# Reading a nanobody interface on a bacterial DUF1993 protein

The starting design is a nanobody that sits against a mostly helical face of a bacterial DUF1993 domain-containing protein, touching it with all three CDR loops.

Target sequence: MLYDLTAVQFSKMLKNLSLILEKGEVFANLKKVDMVVLLNSRLAPDQFNLIRQIQIACDTAKIGVARLTGNLETVPKHDDTETTLPELQARITSVIEYLAQFTEADFAAAATIHVSQPRWEGKYLTGYEFAIEHAIPNLYFHITTAYAILRHNGVDIGKKDYLGPMPYKS

Starting nanobody: QVQLQESGGGLVQAGGSLRLSCTTSGFTDDILSLSWFRQAPGEEREFVGRIFVLSGNTRYADSVKGRFTISRDNAKNTFYLQMNSLKTEDTAVYYCAAKRTPTFEEYWGQGTQVTVSS

Computed backbone of the complex, before any changes:
Amino acid sequence: MLYDLTAVQFSKMLKNLSLILEKGEVFANLKKVDMVVLLNSRLAPDQFNLIRQIQIACDTAKIGVARLTGNLETVPKHDDTETTLPELQARITSVIEYLAQFTEADFAAAATIHVSQPRWEGKYLTGYEFAIEHAIPNLYFHITTAYAILRHNGVDIGKKDYLGPMPYKS
Amino acid sequence: QVQLQESGGGLVQAGGSLRLSCTTSGFTDDILSLSWFRQAPGEEREFVGRIFVLSGNTRYADSVKGRFTISRDNAKNTFYLQMNSLKTEDTAVYYCAAKRTPTFEEYWGQGTQVTVSS
């Protein structure tokens, strides 16, 4: 079900990212390094820095669900102006709250909706194809890259922080 | 076990005020939002208002804007609906509903009756 795989799972992964960023701030304080230094870090000269990775992860989740549900016209605006951790955390919270407003019923046509972007020059994907080929892997790419920037800089995080709590059953 | 319990309903004259409470238990600091709904006899359940716990942002139905306010106590186990300038059309059973993070599971209380007399 695309609702569970996108709106619900994206919200969980963004919350995990928020907690990972908190650990990054703790690390920065312990090392007496300005958090801004970590926020501007990158894995390679031609890759986006941590700020941009977070912004794109938020947009991927937000715009992805809006496309799957036919709600692009009501998507909250984010200007990509964040320079501080509190601003980035507020953006993450805003997107989680946006995702929380959707229900399973909002996804009734999601698998078959036509998804397009201007740079696709009139081409389209079905909602199912867009989710599995683009939105889902793209979100995980950017969250994993944000994780990797922090881990590479020595922040004490691991796979457990990335995956978050498991919904174990008894 | 997760539970929601509304209280504070009753009879009030038009123009009066009433405060409803929604006591939450069994949640592990994972409430994303708390919403209030109402249902008059023979009508569909209607959204009244919502508070998002993390941001503190609130949203209200147009029919209650400026008259109703949602808040949370400092102990964080009770949410309130302050209802001012009550009208007879506010008569309904009022329900609270909590949505969890990250699962978006929803839990509902059993409701409390509010009756506004003219």

The structures and effects here are all computational: a prediction, not an assay, decides each label. Numbering runs sequentially along each chain and follows no antibody scheme.

In CDR1, L32 rests on target I96 and A100. In CDR2, F52 lies across target E97 and Q101, with S55 hydrogen bonding to the former and R59 to the latter. In CDR3, K99 bonds to the backbone of target A100, P102 leans on target K12, and F104 nestles among target V8, S11, L99 and A100.

Each mutant is compared with the parent sequence, meaning the best design up to that point. Substitutions are always in the nanobody, and they carry forward only when the mutant is favored.

## CDR1 and CDR2 along the helix bearing target E97

S55H replaces a serine that holds target E97 through both side-chain and backbone hydrogen bonds. The mutant is predicted to bind worse. The pose shifts, H55 bonds to target S18 and Q89, and binder L32 loses target A100, although other CDR2 residues pick up contacts. Histidine probably does not fit where the small hydroxyl sits.

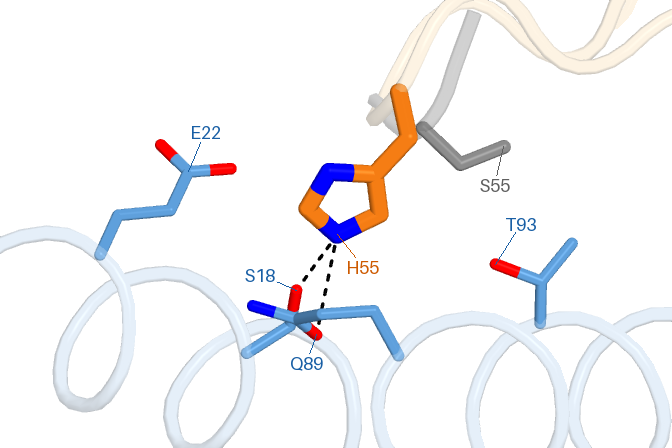
S55H near target S18, E22, Q89 and T93, with the old binder laid onto the new pose, the old side chain in gray, the new one in orange and target residues in blue. Throughout, dashed lines are the polar contacts of just the one model drawn; a bond that most other predictions lack is treated as absent in the text.

L32F puts an aromatic ring in place of the leucine lying against target I96 and A100. Computed binding drops sharply. The nanobody no longer has a reliable placement, so there are no new contacts to read. A plausible inference is that the space against this helix suits leucine but cannot take a larger, rigid ring.

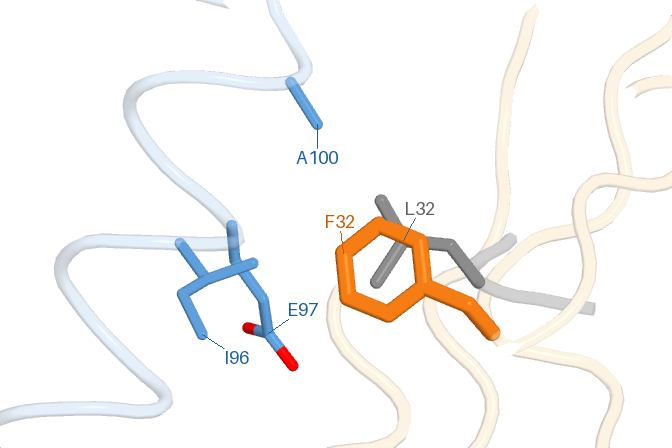
L32F beside target I96, E97 and A100.

F52R with R59S changes both the ring covering target E97 and Q101 and the arginine bonded to that glutamine. The pair is predicted to be strongly deleterious, and no convincing complex emerges. An arginine near a glutamate may look attractive, but proximity does not guarantee a salt bridge. Either substitution could be responsible.

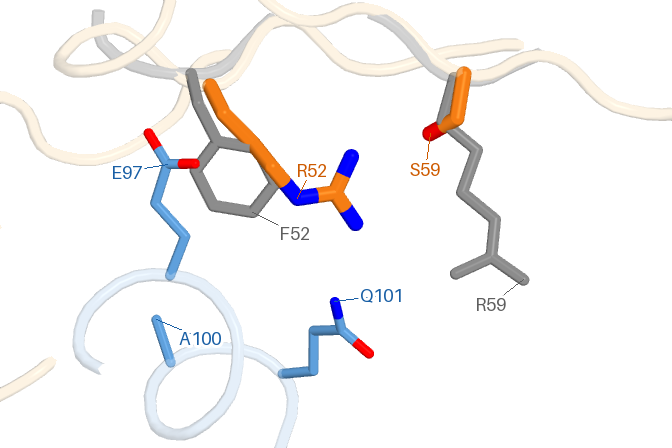
F52R and R59S with target E97, A100 and Q101.

F52R with P102E alters the same ring over target E97 and Q101, along with the CDR3 proline touching target K12. The calculation heavily disfavors this mutant and leaves its binding mode uncertain. Arginine at 52 is common to both double mutants, which makes it a suspect, though it is never tested alone.

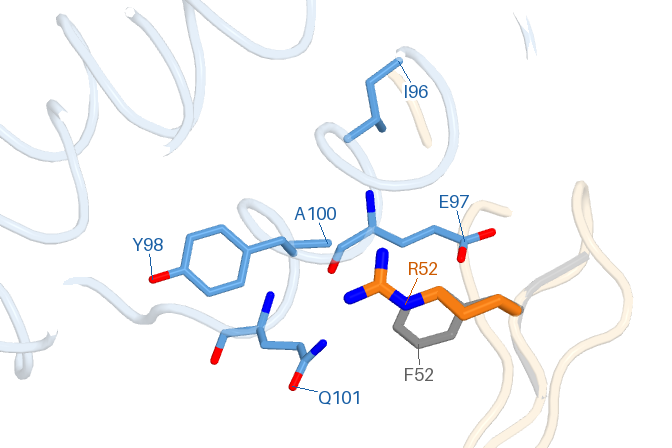
F52R near target I96, E97, A100 and Q101, with the variant laid onto the earlier design's pose.

## CDR3 and the contacts around target Q101

P102Y exchanges the proline on target K12 for tyrosine. The modelled interface improves, and Y102 enters the parent sequence. The tyrosine keeps the contact with target K12 and reaches target K15 and P165 as well. Lysine stems and proline rings offer good nonpolar surfaces for an aromatic side chain, but freeing the loop from proline's backbone constraint could matter as much.

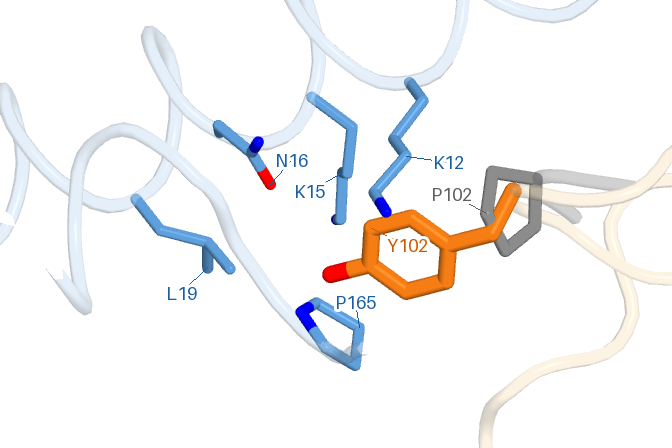
P102Y among target K12, K15, N16, L19 and P165.

R59F replaces an arginine that, in this parent, only grazes target Q101. The substitution is predicted to be neutral and is not kept. F59 does settle against the glutamine, which suggests that this position accepts quite different chemistry and that a little extra packing here is worth little.

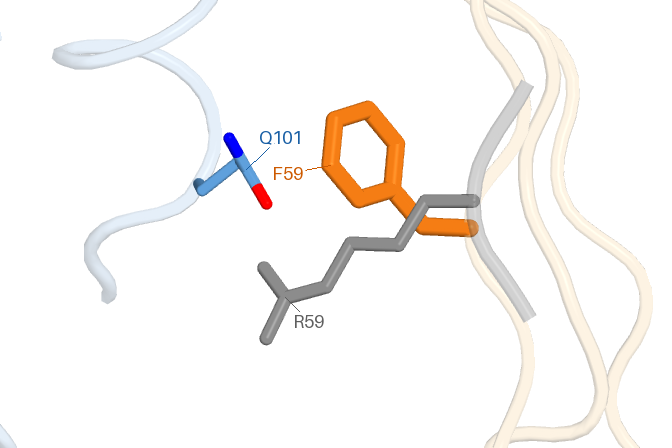
R59F next to target Q101.

F104G with E106T removes the ring seated among target V8, S11, L99 and A100, and changes a glutamate with no consistent target contact. This mutant is predicted to bind far worse, with no dependable docked arrangement. Glycine would leave the hydrophobic patch uncovered and loosen the loop, making it the likelier cause, although E106T cannot be cleared.

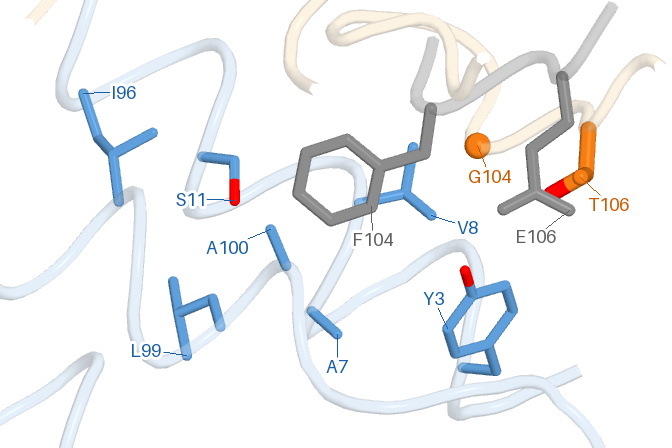
F104G and E106T, with target residues including V8, S11, L99 and A100.

F52G with F104M replaces two phenylalanines, the first now resting on target E97 and the second on target V8, S11, L99 and A100. Computed binding is about unchanged, so the parent stays. M104 contacts target Y3, V8 and A100, while G52 hardly reaches target E97. Elsewhere, binder R50 meets target Q101, and binder L54 and K99 gain hydrogen bonds to target E97 and F102, respectively. Methionine seems a workable hydrophobic stand-in, and the added contacts may offset the missing ring at 52, which is dispensable in this combination.

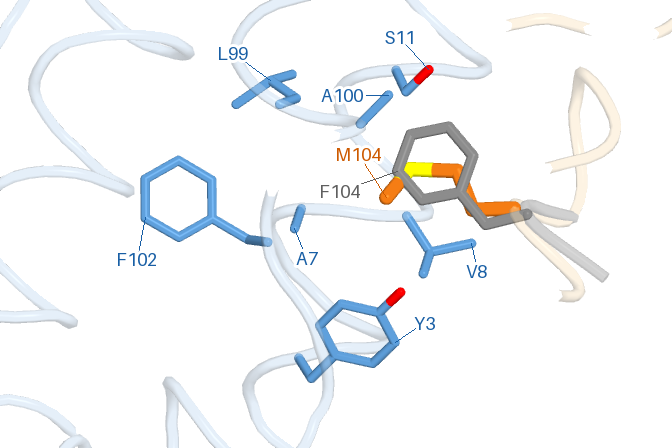
F104M amid target Y3, V8, S11, L99, A100 and F102.

## Polar groups at the CDR2 tip and in CDR3

L54I with N57D changes a leucine that brushes target T93 and an asparagine that, in this parent, hydrogen bonds to target E97. The modelled interface deteriorates. I54 makes fuller contact with target T93, but D57 puts a negative charge close to the target glutamate. Repulsion in place of a hydrogen bond is the natural explanation, though the two substitutions are not separated.

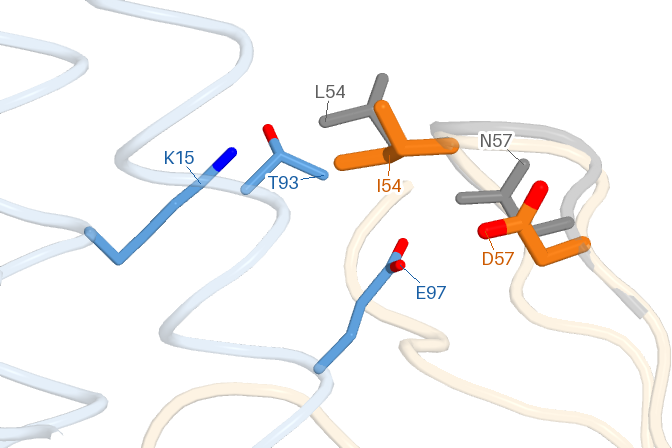
L54I and N57D near target K15, T93 and E97.

S55T adds a methyl group to the serine bonded to target E97. It is predicted to be beneficial, and T55 joins Y102 in the parent sequence. Threonine preserves the hydrogen bond and also presses against the glutamate. It appears to add contact while staying small enough for the site.

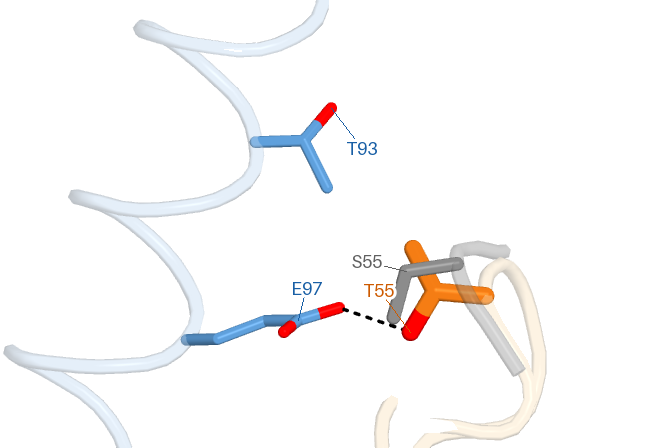
S55T beside target T93 and E97.

F104Y adds a hydroxyl to the ring lodged against target V8, S11, L99 and A100. Computed binding falls steeply. Y104 forms hydrogen bonds to target S11 and the backbone of target A100, but loses contact with target L99. Accommodating the hydroxyl may displace the ring, and burying a polar group costs it its bonds to water. New hydrogen bonds alone are a poor guide to the outcome.

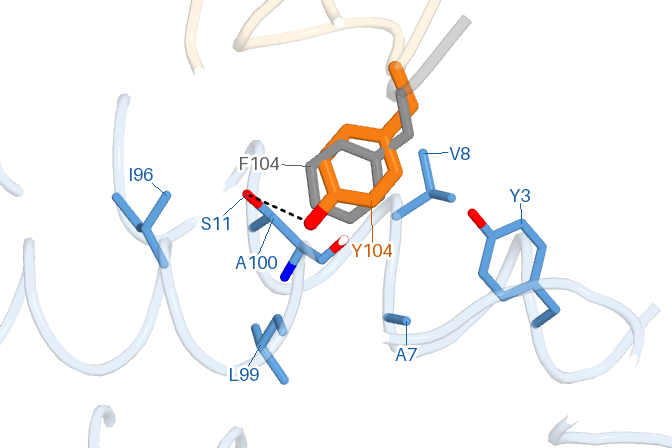
F104Y surrounded by target Y3, V8, S11, L99 and A100.

N57K with Y102P replaces the asparagine bonded to target E97 and the tyrosine spanning target K12, K15 and P165. The combination is strongly disfavored by the calculation. Despite its opposite charge, K57 scarcely meets target E97. P102 touches target K12 and K15 and makes a backbone hydrogen bond to target S11, and binder T103 gains target K12, but the contact with target P165 is gone. Both the lost asparagine bond and the returning proline may contribute.

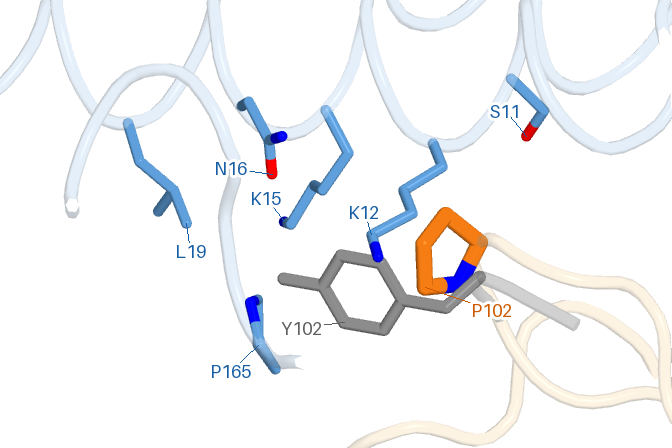
Y102P with target S11, K12, K15 and P165.

## The surface around target K15, T93 and Q101

S33A with L54E changes a CDR1 serine with no stable target contact and the leucine at the edge of target T93. Computed binding goes up, and both substitutions pass into the parent sequence. A33 still has no steady partner, and E54 only skims target K15 and T93. Binder R50 gains a hydrogen bond to target Q101, while binder L32 loses target A100 and Y102 loses target K12. Attraction between E54 and the nearby lysine is possible, but the contacts do not clearly explain the gain or assign it to either substitution.

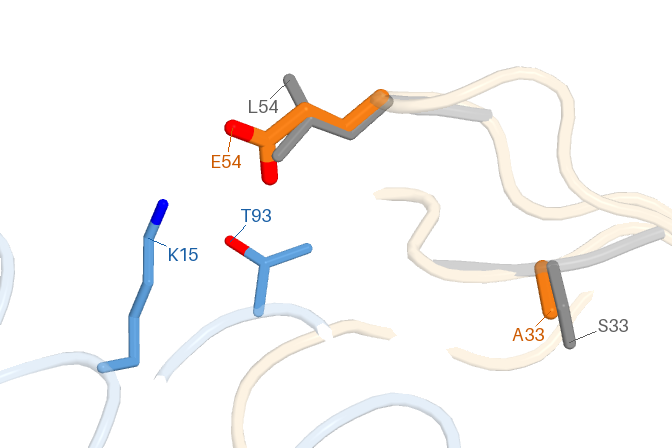
L54E and S33A, shown with target K15 and T93.

T55H replaces the threonine that both bonds to and rests on target E97. The substitution is predicted to be deleterious. H55 transfers both interactions to target T93, binder N57 gains packing against target E97, and binder R50 loses its bond to target Q101. Histidine gives up the glutamate in both backgrounds, supporting the idea that a small hydroxyl side chain suits this position.

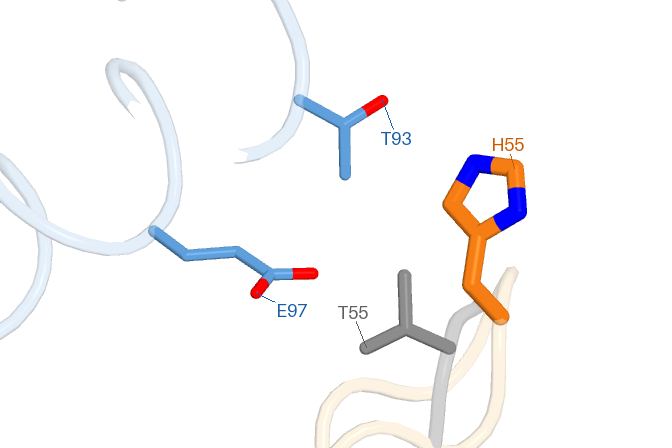
T55H alongside target T93 and E97.

Y102N swaps the ring lying on target K15 and P165 for a small amide. The calculation finds little difference, and tyrosine is retained. N102 contacts target K12 instead. An aromatic ring is evidently not required in this background, so part of the earlier gain from P102Y may come from removing proline.

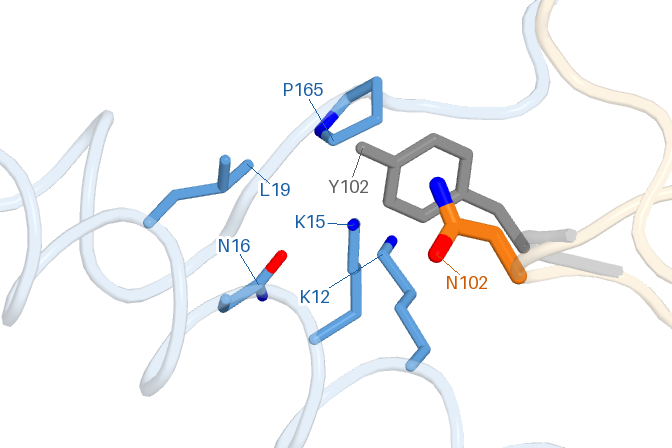
Y102N near target K12, K15, N16 and P165.

Y102H puts a smaller, more polar ring in place of that same tyrosine on target K15 and P165. This mutant is predicted to bind worse. H102 touches the same two residues, while the hydrogen bond to target Q101 passes from binder R50 to R59. These contacts do not explain the result, and neither size nor polarity alone can, since asparagine is tolerated.

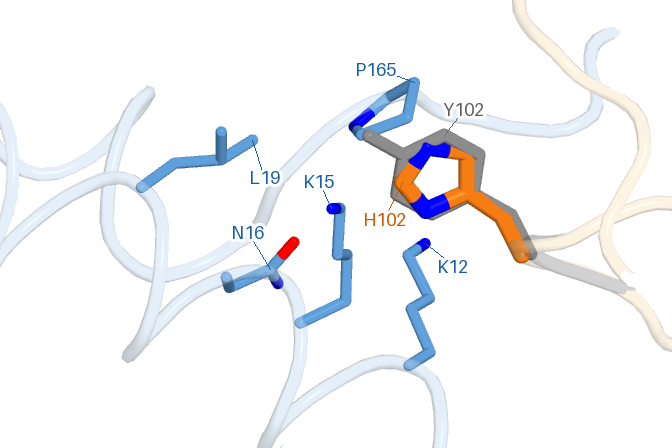
Y102H with target K12, K15, L19 and P165.

T55S takes the methyl group off the threonine held against target E97. The effect is predicted to be neutral, and the parent keeps T55. Serine retains the hydrogen bond without the packing. Meanwhile, binder E54 forms a salt bridge with target K15, Y102 regains target K12, and R59 replaces R50 in bonding to target Q101. These adjustments may compensate, which would explain why threonine's advantage depends on the background.

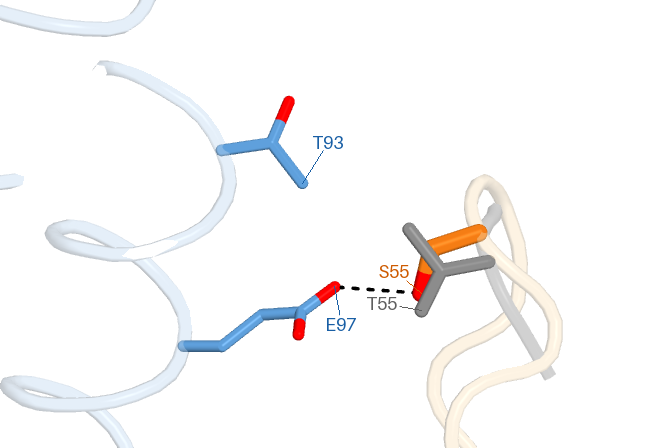
T55S next to target T93 and E97.

R50N with F52N replaces the arginine bonded to target Q101 and the ring that now covers target E97, A100 and Q101. The modelled interface deteriorates severely, leaving no trustworthy pose. Binder R50 gains a contact in the tolerated mutant containing F52G, so losing both large side chains may leave nothing to compensate. Their separate effects remain unknown.

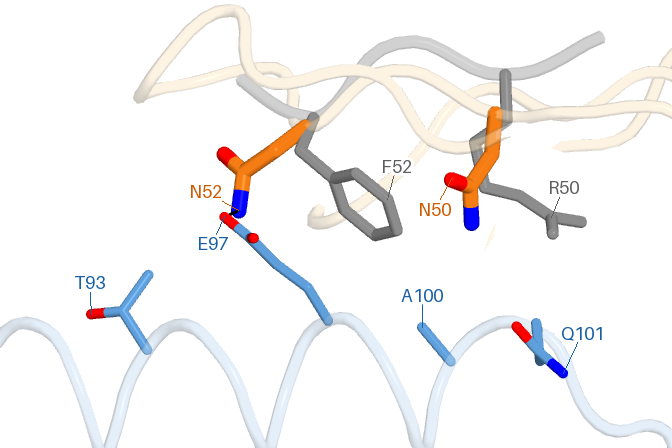
F52N and R50N near target T93, E97, A100 and Q101.

## The interface as a whole

The highest-ranked design carries S33A, L54E, S55T and P102Y. It is predicted to bind far better than the starting nanobody, and its interface is modelled with confidence.

Its sequence: QVQLQESGGGLVQAGGSLRLSCTTSGFTDDILALSWFRQAPGEEREFVGRIFVETGNTRYADSVKGRFTISRDNAKNTFYLQMNSLKTEDTAVYYCAAKRTYTFEEYWGQGTQVTVSS

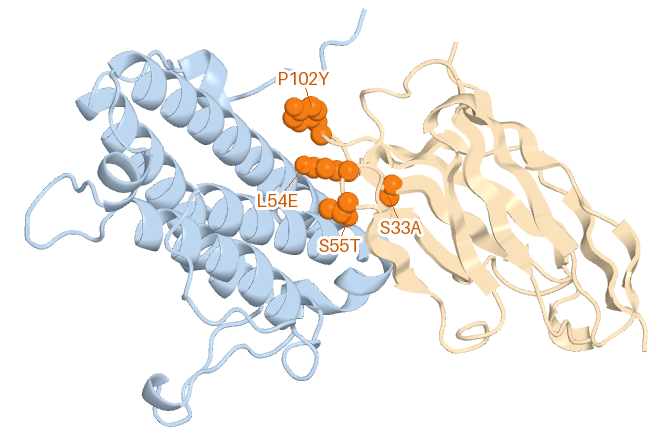
The whole final complex, with the target in pale blue, the binder in pale orange and the side chains that differ from the start as orange spheres.

The predictions favor a binder that fits nonpolar side chains closely to this target's helices. Position 104 needs a hydrophobic group for the patch formed by target V8, S11, L99 and A100: phenylalanine serves, and methionine is tolerated alongside F52G. At 32, leucine against target I96 is much preferred to phenylalanine.

Target E97 and Q101 anchor the polar side. The favored arrangement offers the glutamate a small hydroxyl at binder 55 and an asparagine at 57, with binder F52 covering the helix, R50 bonding to the glutamine and K99 to the backbone of target A100. Position 59 takes arginine or phenylalanine. Near target K15, which binder T101 also touches, tyrosine and asparagine do comparably well at 102. Binder A33 and E54 are supported only as a pair.

The calculations argue against tyrosine at 104, histidine at 55, and histidine or proline at 102. With less certainty, because the evidence comes from double mutants, they also discourage glycine at 104, arginine at 52, a charged residue at 57, and replacing R50 and F52 together.